Q: The target is a protein annotated as "Polyketide cyclase / dehydrase and lipid transport".

Target sequence: MKDSRIDVVDETFVDAPPAVIRERVGDEAWAQQVWPHVRREVVRDRGVKGIRWAVTGQVSGEMEVWIEPWWDGAIVHHYLRGHRQPGAPRDVATRHTLRWKRAVHGLKDGLEGNSL

Starting nanobody, numbered sequentially along the chain: QVKLEESGGGLVQAGGSLRLSCAASGSISSISVMGWFRQAPGKEREFVADIDFIEGSTYYADSVKGRFTIYRDNYKNTVYLQMNSLKPEDTAVYYCNAFDDKTVENYWGQGTQVTVSS

This is the structural model for those sequences.
Amino acid sequence: MKDSRIDVVDETFVDAPPAVIRERVGDEAWAQQVWPHVRREVVRDRGVKGIRWAVTGQVSGEMEVWIEPWWDGAIVHHYLRGHRQPGAPRDVATRHTLRWKRAVHGLKDGLEGNSL
Amino acid sequence: QVKLEESGGGLVQAGGSLRLSCAASGSISSISVMGWFRQAPGKEREFVADIDFIEGSTYYADSVKGRFTIYRDNYKNTVYLQMNSLKPEDTAVYYCNAFDDKTVENYWGQGTQVTVSS
């Protein structure tokens, strides 16, 4: 059995226009908060629909943010699929999920006016 | 609930150093990451550095790598940001952040002003 497989999926509603969310997700300073454990190479920029990357580092595979319009805002989907690399923590998927949830909920709070 | 108290900000000349401290109190057993963000006037809040509590891994924004060092104390409730070789562009309000992975909540300090004069 291969215990190195990574399959992270998350969905978070953000009550903000898709274009605003896309601008924030595409910001490099923001990305350094979320994904310092991988190097990202854009494979497809889908504009307001999101971004898909190839990733290397602690995980090798593919990663995506997909912004699905929903009511007054969007459902922000996040995927990381691939394999944990040698030397990476055994719990890299859990850590990736925690970093994503921290970042996307921070973005949600800021755009919805709930933080600070 | 989690309360964060920052200290250590101030006015310093370019090339100088400051150390920021953030003490966490309250229901902190589920806190998995603590770190620092900063916000300059008219700009969005941006990531500076953080440290995870699982294995102590540290991460830095590119703009501060090699100049800033984040670390935590032996008691796991205070984090520090050692800021060396400060530049005027480091001028900002620095905010401590803590993330509770059980409740999926971010907590923020009140901020501490760092001003770097040329």
């Amino acid at each position: 059995m291969k215990d190195s497989r990574i399959d992270v999926v998350d969905e978070t509603f953000v009550d903000a226009p898709p274009a605003v969310i896309r601008e924030r997700v595409g910001d490099e300073a923001w990305a350094q908060q979320v994904w310092p454990h991988v190097r990202r190479e854009v494979v497809r920029d889908r504009g307001v629909k999101g971004i898909r990357w190839a990733v290397t580092g602690q995980v090798s595979g593919e990663m995506e943010v997909w912004i699905e319009p929903w009511w007054d805002g969007a459902i922000v989907h996040h995927y990381l699929r691939g394999h944990r690399q040698p030397g990476a923590p055994r719990d890299v998927a859990t850590r990736h999920t925690l970093r994503w949830k921290r970042a996307v909920h921070g973005l949600k709070d800021g755009l919805e006016g709930n933080s600070l | 609930q989690v309360k964060l108290e920052e200290s250590g900000g101030g006015l310093v000349q370019a090339g100088g150093s400051l150390r920021l401290s953030c003490a966490a109190s309250g229901s902190i057993s589920s806190i998995s990451v603590m770190g620092w963000f900063r916000q300059a006037p008219g700009k969005e809040r941006e990531f500076v550095a953080d440290i995870d509590f699982i294995e102590g891994s540290t991460y830095y924004a590119d703009s501060v790598k090699g100049r800033f060092t984040i670390y935590r104390d032996n008691y796991k409730n205070t984090v520090y940001l050692q800021m060396n070789s400060l530049k005027p562009e480091d001028t900002a309000v620095y905010y401590c952040n803590a993330f509770d992975d059980k409740t999926v909540e971010n907590y923020w300090g009140q901020g501490t002003q760092v001003t770097v004069s040329s």

A: Every structure and outcome here is a computed prediction, with no lab measurement behind it.

Q: How do the binder swaps E55D in CDR2 and D100N in CDR3 affect binding strength?

A: Predicted binding strength decreases. E55 forms a salt bridge with the target's R95, though it also lies near the target's like-charged D91, while D100 has no steady partner. The swaps shorten one acid and neutralize the other, but the candidate has no reliable pose to show which matters. The starting sequence remains the working design.

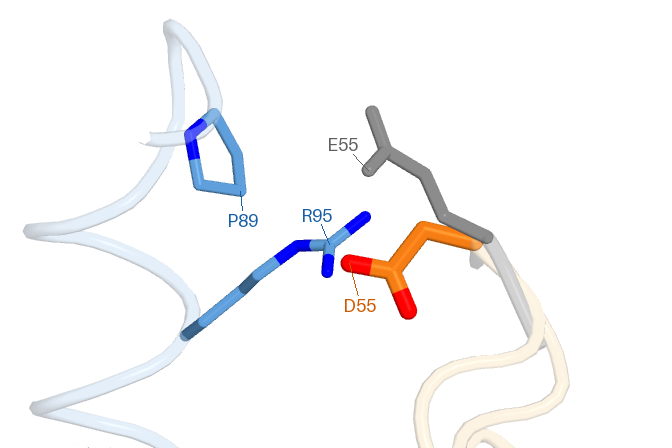
E55D overlaid on the earlier pose, with the old side chain gray, the new one orange and target P89 and R95 blue. These views use one predicted model apiece and draw its polar contacts as dashes; the text counts only contacts that most of the models share.

Q: If the working design acquires E55D with E105L in CDR3, which way does binding move?

A: Downward, most likely. The binder's E105 has no consistent contact to lose, and the new arrangement is uncertain. Shortening the acid that reaches target R95 is common to both candidates, but neither isolates it.

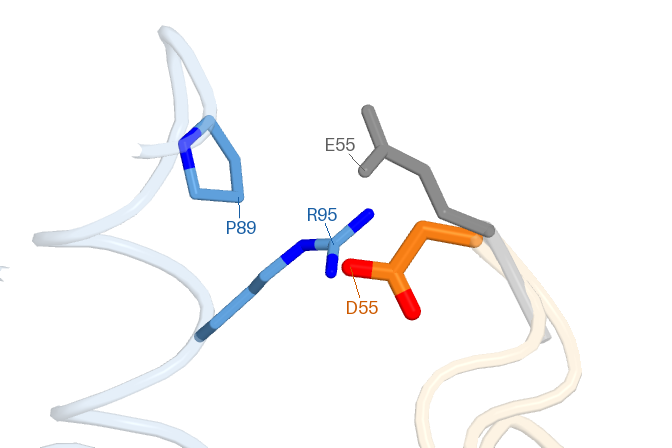
E55D overlaid on the earlier pose, beside target P89 and R95.

Q: Any binding penalty from E55G with N106S in CDR3?

A: Yes, a predicted penalty. Glycine cannot form the salt bridge to target R95, and serine may be too short to keep N106's hydrogen bond to the backbone of target R102. Without a dependable pose, both explanations are inferences.

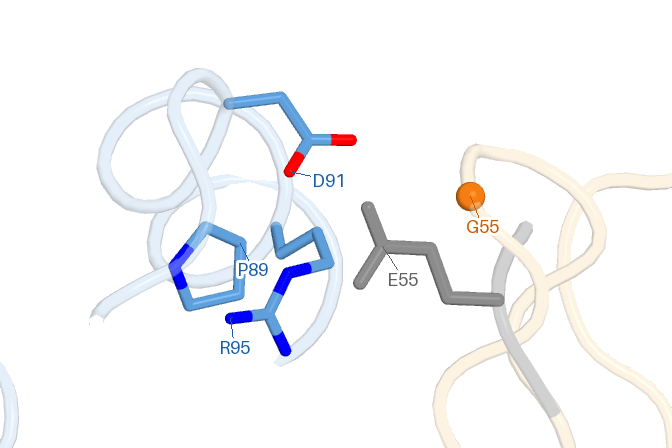
E55G with target P89, D91 and R95.

Q: Is the candidate with D50P and S57V, both in CDR2, a downgrade?

A: Yes, a computed downgrade. D50 pairs with the target's R99 and R102, whereas S57 only grazes its R95. Proline removes the charge and constrains the backbone, making it the likelier culprit, although the new contacts are unresolved.

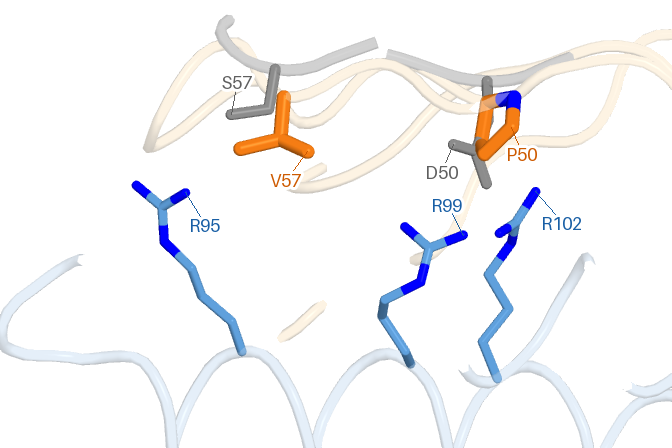
D50P and S57V overlaid on the earlier pose, near target R95, R99 and R102.

Q: Choose one label for D52G in CDR2 with F99Q in CDR3: beneficial, detrimental or neutral.

A: Detrimental, by prediction. D52 forms a salt bridge with target R95, and F99 rests against target L98, K101 and R102. No clear pose emerges, but glycine gives up the charge, and polar glutamine probably covers those side chains' hydrocarbon portions less well than a ring.

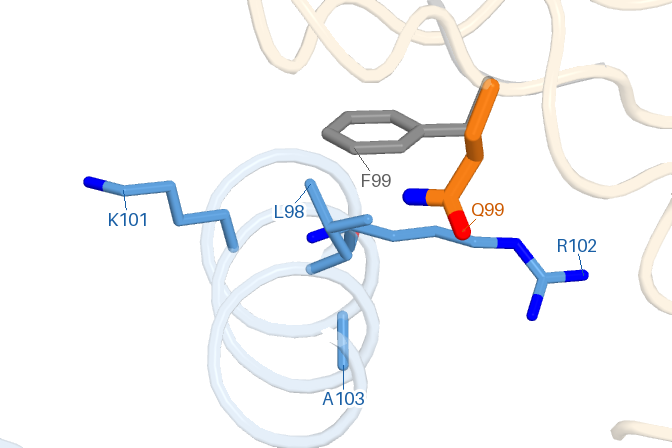
F99Q overlaid on the earlier pose, with target L98, K101, R102 and A103.

Q: What is the impact of D52I with N106R?

A: Modelled binding weakens. Isoleucine removes an acidic partner for target R95, while arginine brings positive charge to where N106 meets the backbone of target R102. Both plausibly suit this basic helix poorly, though the candidate cannot be placed reliably.

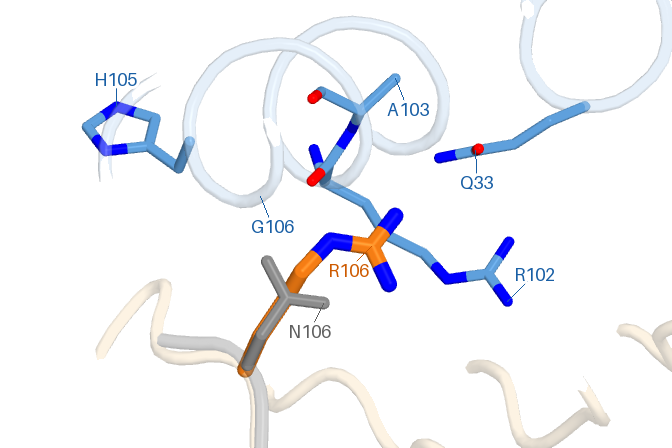
N106R overlaid on the earlier pose, among target Q33, R102, H105 and G106.

Q: Suppose the working design takes S57L, plus V104F in CDR3. Where does binding go?

A: Most likely down. V104 sits against target K101 and H105, where phenylalanine may be too bulky. Leucine enlarges a side chain that only brushes target R95. With no trustworthy pose, their effects cannot be separated.

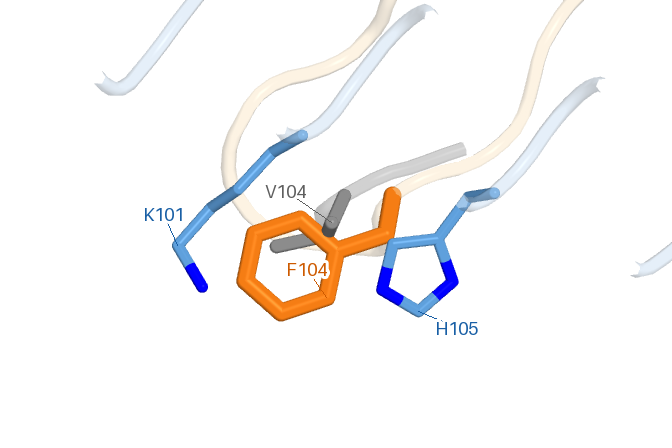
V104F beside target K101 and H105.

Q: Is there a penalty for S57T with D101N in CDR3?

A: Yes, one is predicted. Threonine adds a methyl group near target R95, and asparagine neutralizes an acid touching target L98. Losing negative charge near a basic surface might hurt, but the pose is uncertain and the old contacts offer little explanation.

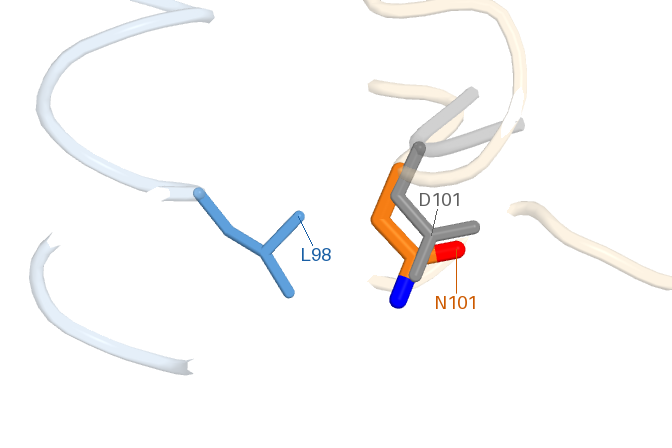
D101N overlaid on the earlier pose, next to target L98.

Q: Should the CDR2 pair D50Q and Y59Q count as a downgrade?

A: Yes, an expected downgrade. Glutamine cannot reproduce D50's salt bridges to target R99 and R102, and it lacks the ring that Y59 lays against target P36 and R99. Either loss could matter, and no convincing pose distinguishes them.

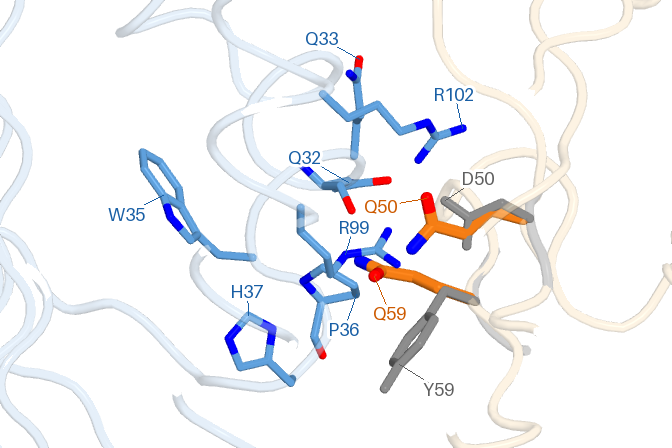
Y59Q and D50Q overlaid on the earlier pose, near target P36, H37, R99 and R102.

Q: Beneficial, detrimental or neutral: Y59W with N106W?

A: Detrimental, as computed. Y59 already fits against target P36 and R99, and N106 offers a compact amide to the backbone of target R102. Tryptophan may crowd either site, though where the larger rings would settle is unclear.

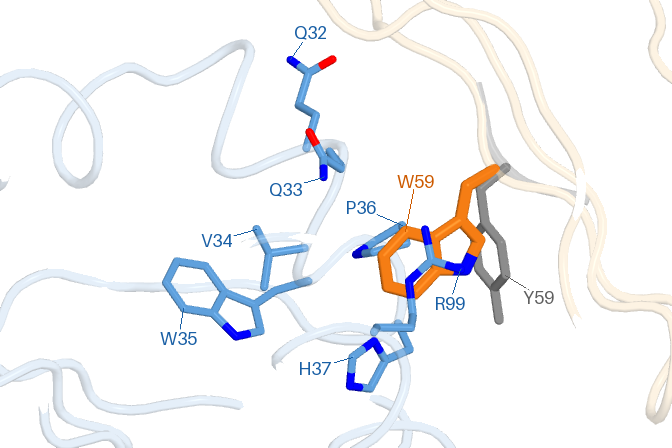
Y59W overlaid on the earlier pose, near target Q32, Q33, P36, H37 and R99.

Q: What do E55K and V104I do to binding strength?

A: It falls in the prediction. Lysine reverses the charge facing target R95, probably turning attraction into repulsion. Isoleucine is a milder change beside target K101 and H105, but without a credible pose it cannot be cleared.

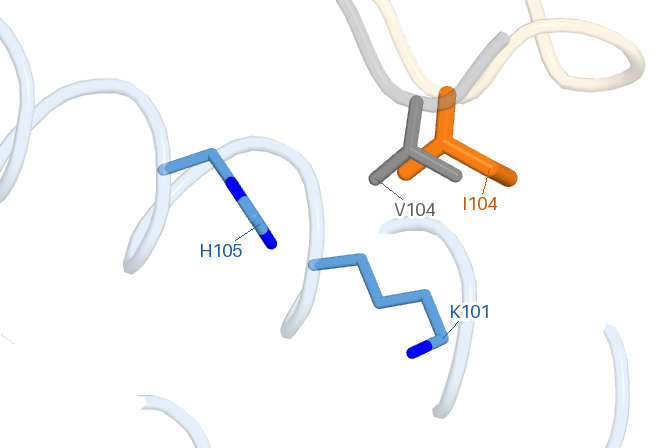
V104I overlaid on the earlier pose, with target K101 and H105.

Q: Which direction would binding take with F99V and D101E?

A: Downward, most likely. Valine offers much less surface than F99 spreads over target L98, K101 and R102, and glutamate lengthens another neighbor of that leucine. Poorer packing is plausible, though the new geometry is unsettled. The working design is still the starting sequence.

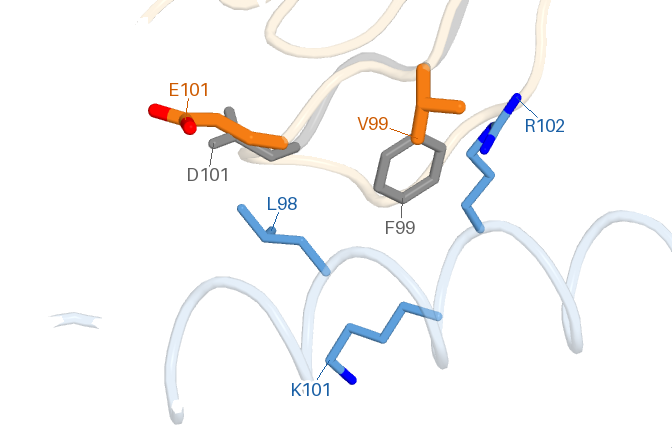
F99V and D101E overlaid on the earlier pose, with target L98, K101 and R102.

Q: Any binding penalty from S57L with V104L?

A: None; it's a predicted bonus, and both swaps enter the working design. Where serine hardly reached target R95, L57 lies against both it and target P89. L104 keeps valine's partners, target K101 and H105. Elsewhere, binder Y59 gains contact with target H37, while framework D62 loses its hold on target Q32.

S57L also appeared with V104F, so the contrast points to position 104: flexible leucine seems to fit where a rigid ring does not. How the two leucines share the gain is unknown.

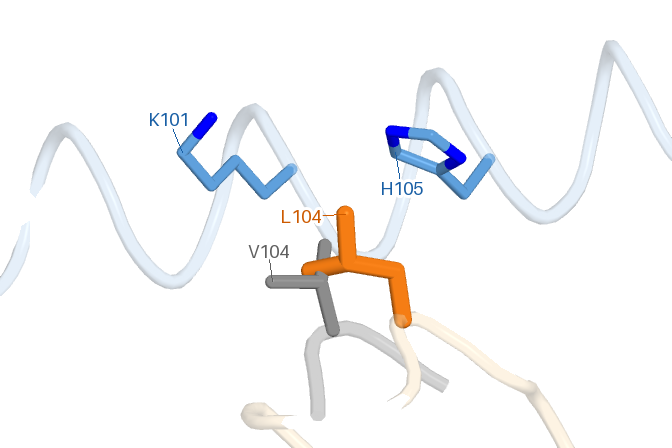
V104L beside target K101 and H105.

Q: Is S32N in CDR1 with F99A a downgrade from this working design?

A: Yes, a large predicted downgrade. The binder's S32 touches target L98, and F99 covers that residue along with target K101 and R102. Alanine probably leaves a gap, while asparagine could crowd its site. There is no reliable pose to check either idea.

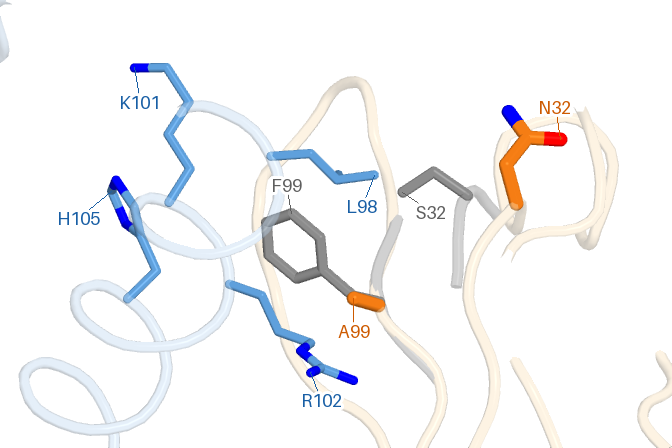
F99A and S32N overlaid on the earlier pose, with target L98, K101, R102 and H105.

Q: Which label fits D50S with F99I: beneficial, detrimental or neutral?

A: Strongly detrimental, as modelled. Serine drops the charge that pairs with target R99 and R102. Isoleucine stays hydrophobic but lacks F99's flat face. The pose is uncertain, but target R102 may lose both charge pairing and packing. Neither swap is kept.

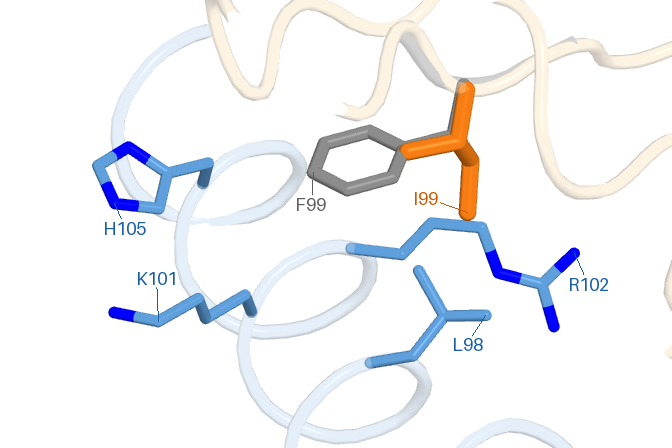
F99I overlaid on the earlier pose, with target L98, K101, R102 and H105.

Q: Identify the impact of V33L in CDR1 with E55D.

A: Predicted binding strength increases greatly, and both swaps are carried forward. V33 touched only target R102, whereas the longer leucine also reaches target L98 and R99, plausibly filling space along the helix. D55 keeps the salt bridge to target R95, gives up packing against it, and no longer sits close to the target's acidic D91. Binder D62 also regains a backbone hydrogen bond to target Q32.

E55D appeared in two losing candidates, so it is no general improvement. Better packing, less repulsion or both could explain this gain.

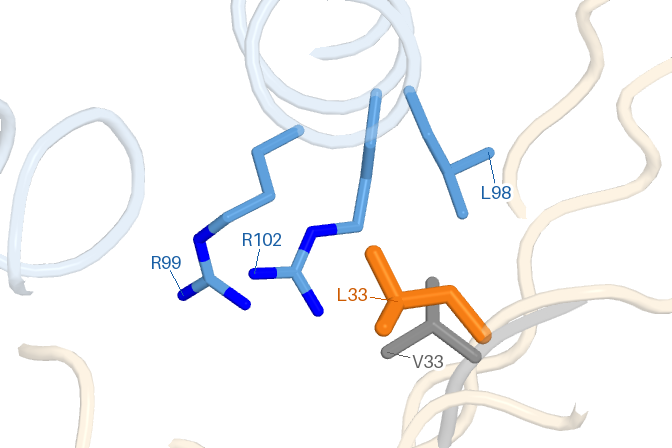
V33L with target L98, R99 and R102.

Q: If the working design acquires I54T in CDR2 and E105L, which way does binding move?

A: Upward, most likely, and both swaps stay. Threonine preserves isoleucine's packing against target R95 and adds a hydrogen bond, a sensible match for arginine's polar tip. Binder L57 loses contact with that arginine, while framework E44's salt bridge to target R24 and binder L104's contact with target K101 reappear.

The binder's position 105 has no steady partner before or after, so contacts cannot explain any contribution from E105L, which also appeared in an earlier losing pair.

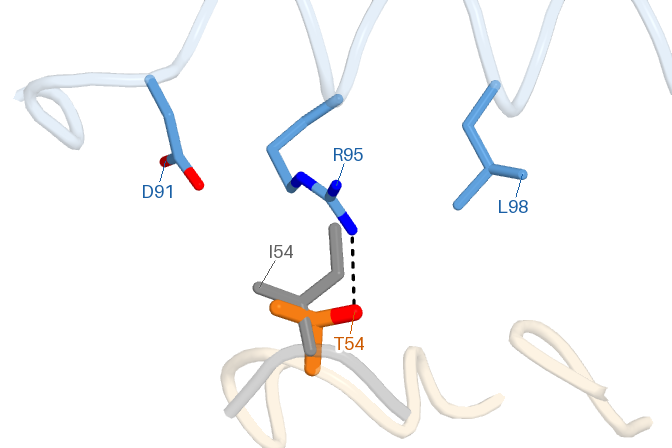
I54T with target D91, R95 and L98.

Q: Do Y59S and L104V carry a binding penalty?

A: Yes, a large computed one, so neither is kept. Y59 lies against target P36, H37 and R99 and hydrogen-bonds to target Q58. Serine retains the P36 contact and makes a hydrogen bond to R99, but loses the rest. Valine still touches target H105 but no longer K101, and binder T54 stops packing against target R95. The smaller side chains seem to surrender more than the new hydrogen bond repays.

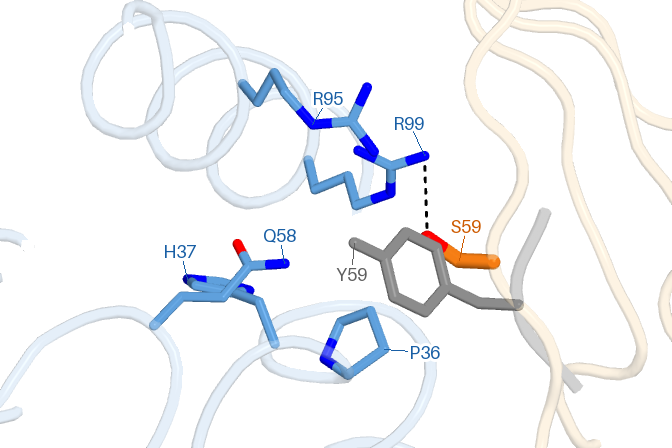
Y59S with target P36, H37, Q58, R95 and R99.

Q: Should L33F with F99D be considered a downgrade?

A: Yes, a severe one by prediction. L33 and F99 both lean on target L98 and R102, with F99 also reaching target K101. Phenylalanine may overfill position 33, and aspartate removes the ring at 99. No firm pose emerges, but adding an acid near these basic residues does not rescue the pair.

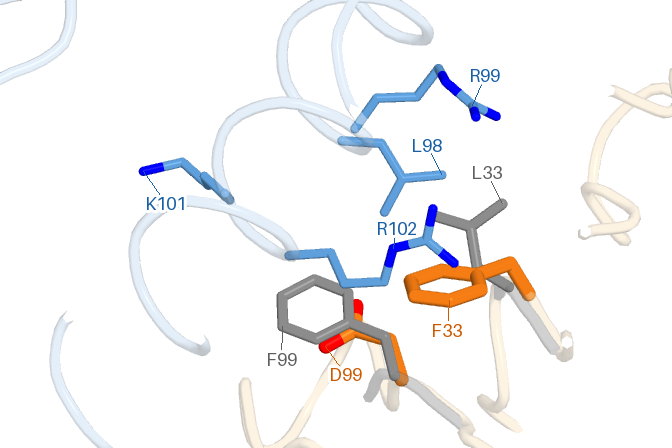
F99D and L33F overlaid on the earlier pose, with target L98, R99, K101 and R102.

Q: Which design comes out best overall?

A: The one carrying V33L, I54T, E55D, S57L, V104L and E105L. Its predicted binding is far better than the starting nanobody's, and its interface is confidently modelled.

Final sequence: QVKLEESGGGLVQAGGSLRLSCAASGSISSISLMGWFRQAPGKEREFVADIDFTDGLTYYADSVKGRFTIYRDNYKNTVYLQMNSLKPEDTAVYYCNAFDDKTLLNYWGQGTQVTVSS

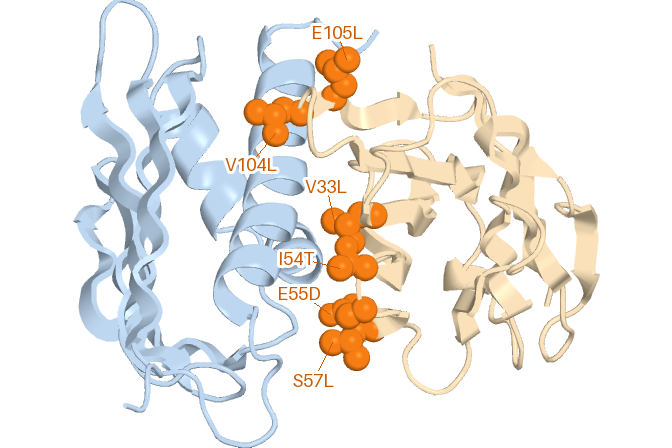
The whole final complex, with the target pale blue, the binder pale orange and side chains that differ from the start as orange spheres.

Q: What does this target want from a binder?

A: The predictions favor charge pairing combined with close packing along the target's basic helix, from R95 to H105. Acids at binder positions 50 and 52 meet its arginines, T54 hydrogen-bonds to its R95, and N106 reaches the backbone of its R102. Leucines at 33 and 104 and the ring of F99 cover the target's L98, K101, R102 and H105 between them.

Beside that helix, the predictions favor tyrosine at binder position 59, against target P36, H37 and Q58. Framework F37, F47 and D62 meet the target's Q32 and Q33 patch, and E44 pairs with its R24. The binder's D55, L57 and L105 arrive in improved candidates but hold no steady contacts in the final structure, so their roles are less certain.

The predictions disfavor candidates that remove the acids at 50, 52 or 55, replace F99, Y59 or N106, or put a bulky ring at 33 or 104. Because every swap comes paired with another, these preferences for individual positions remain inferences.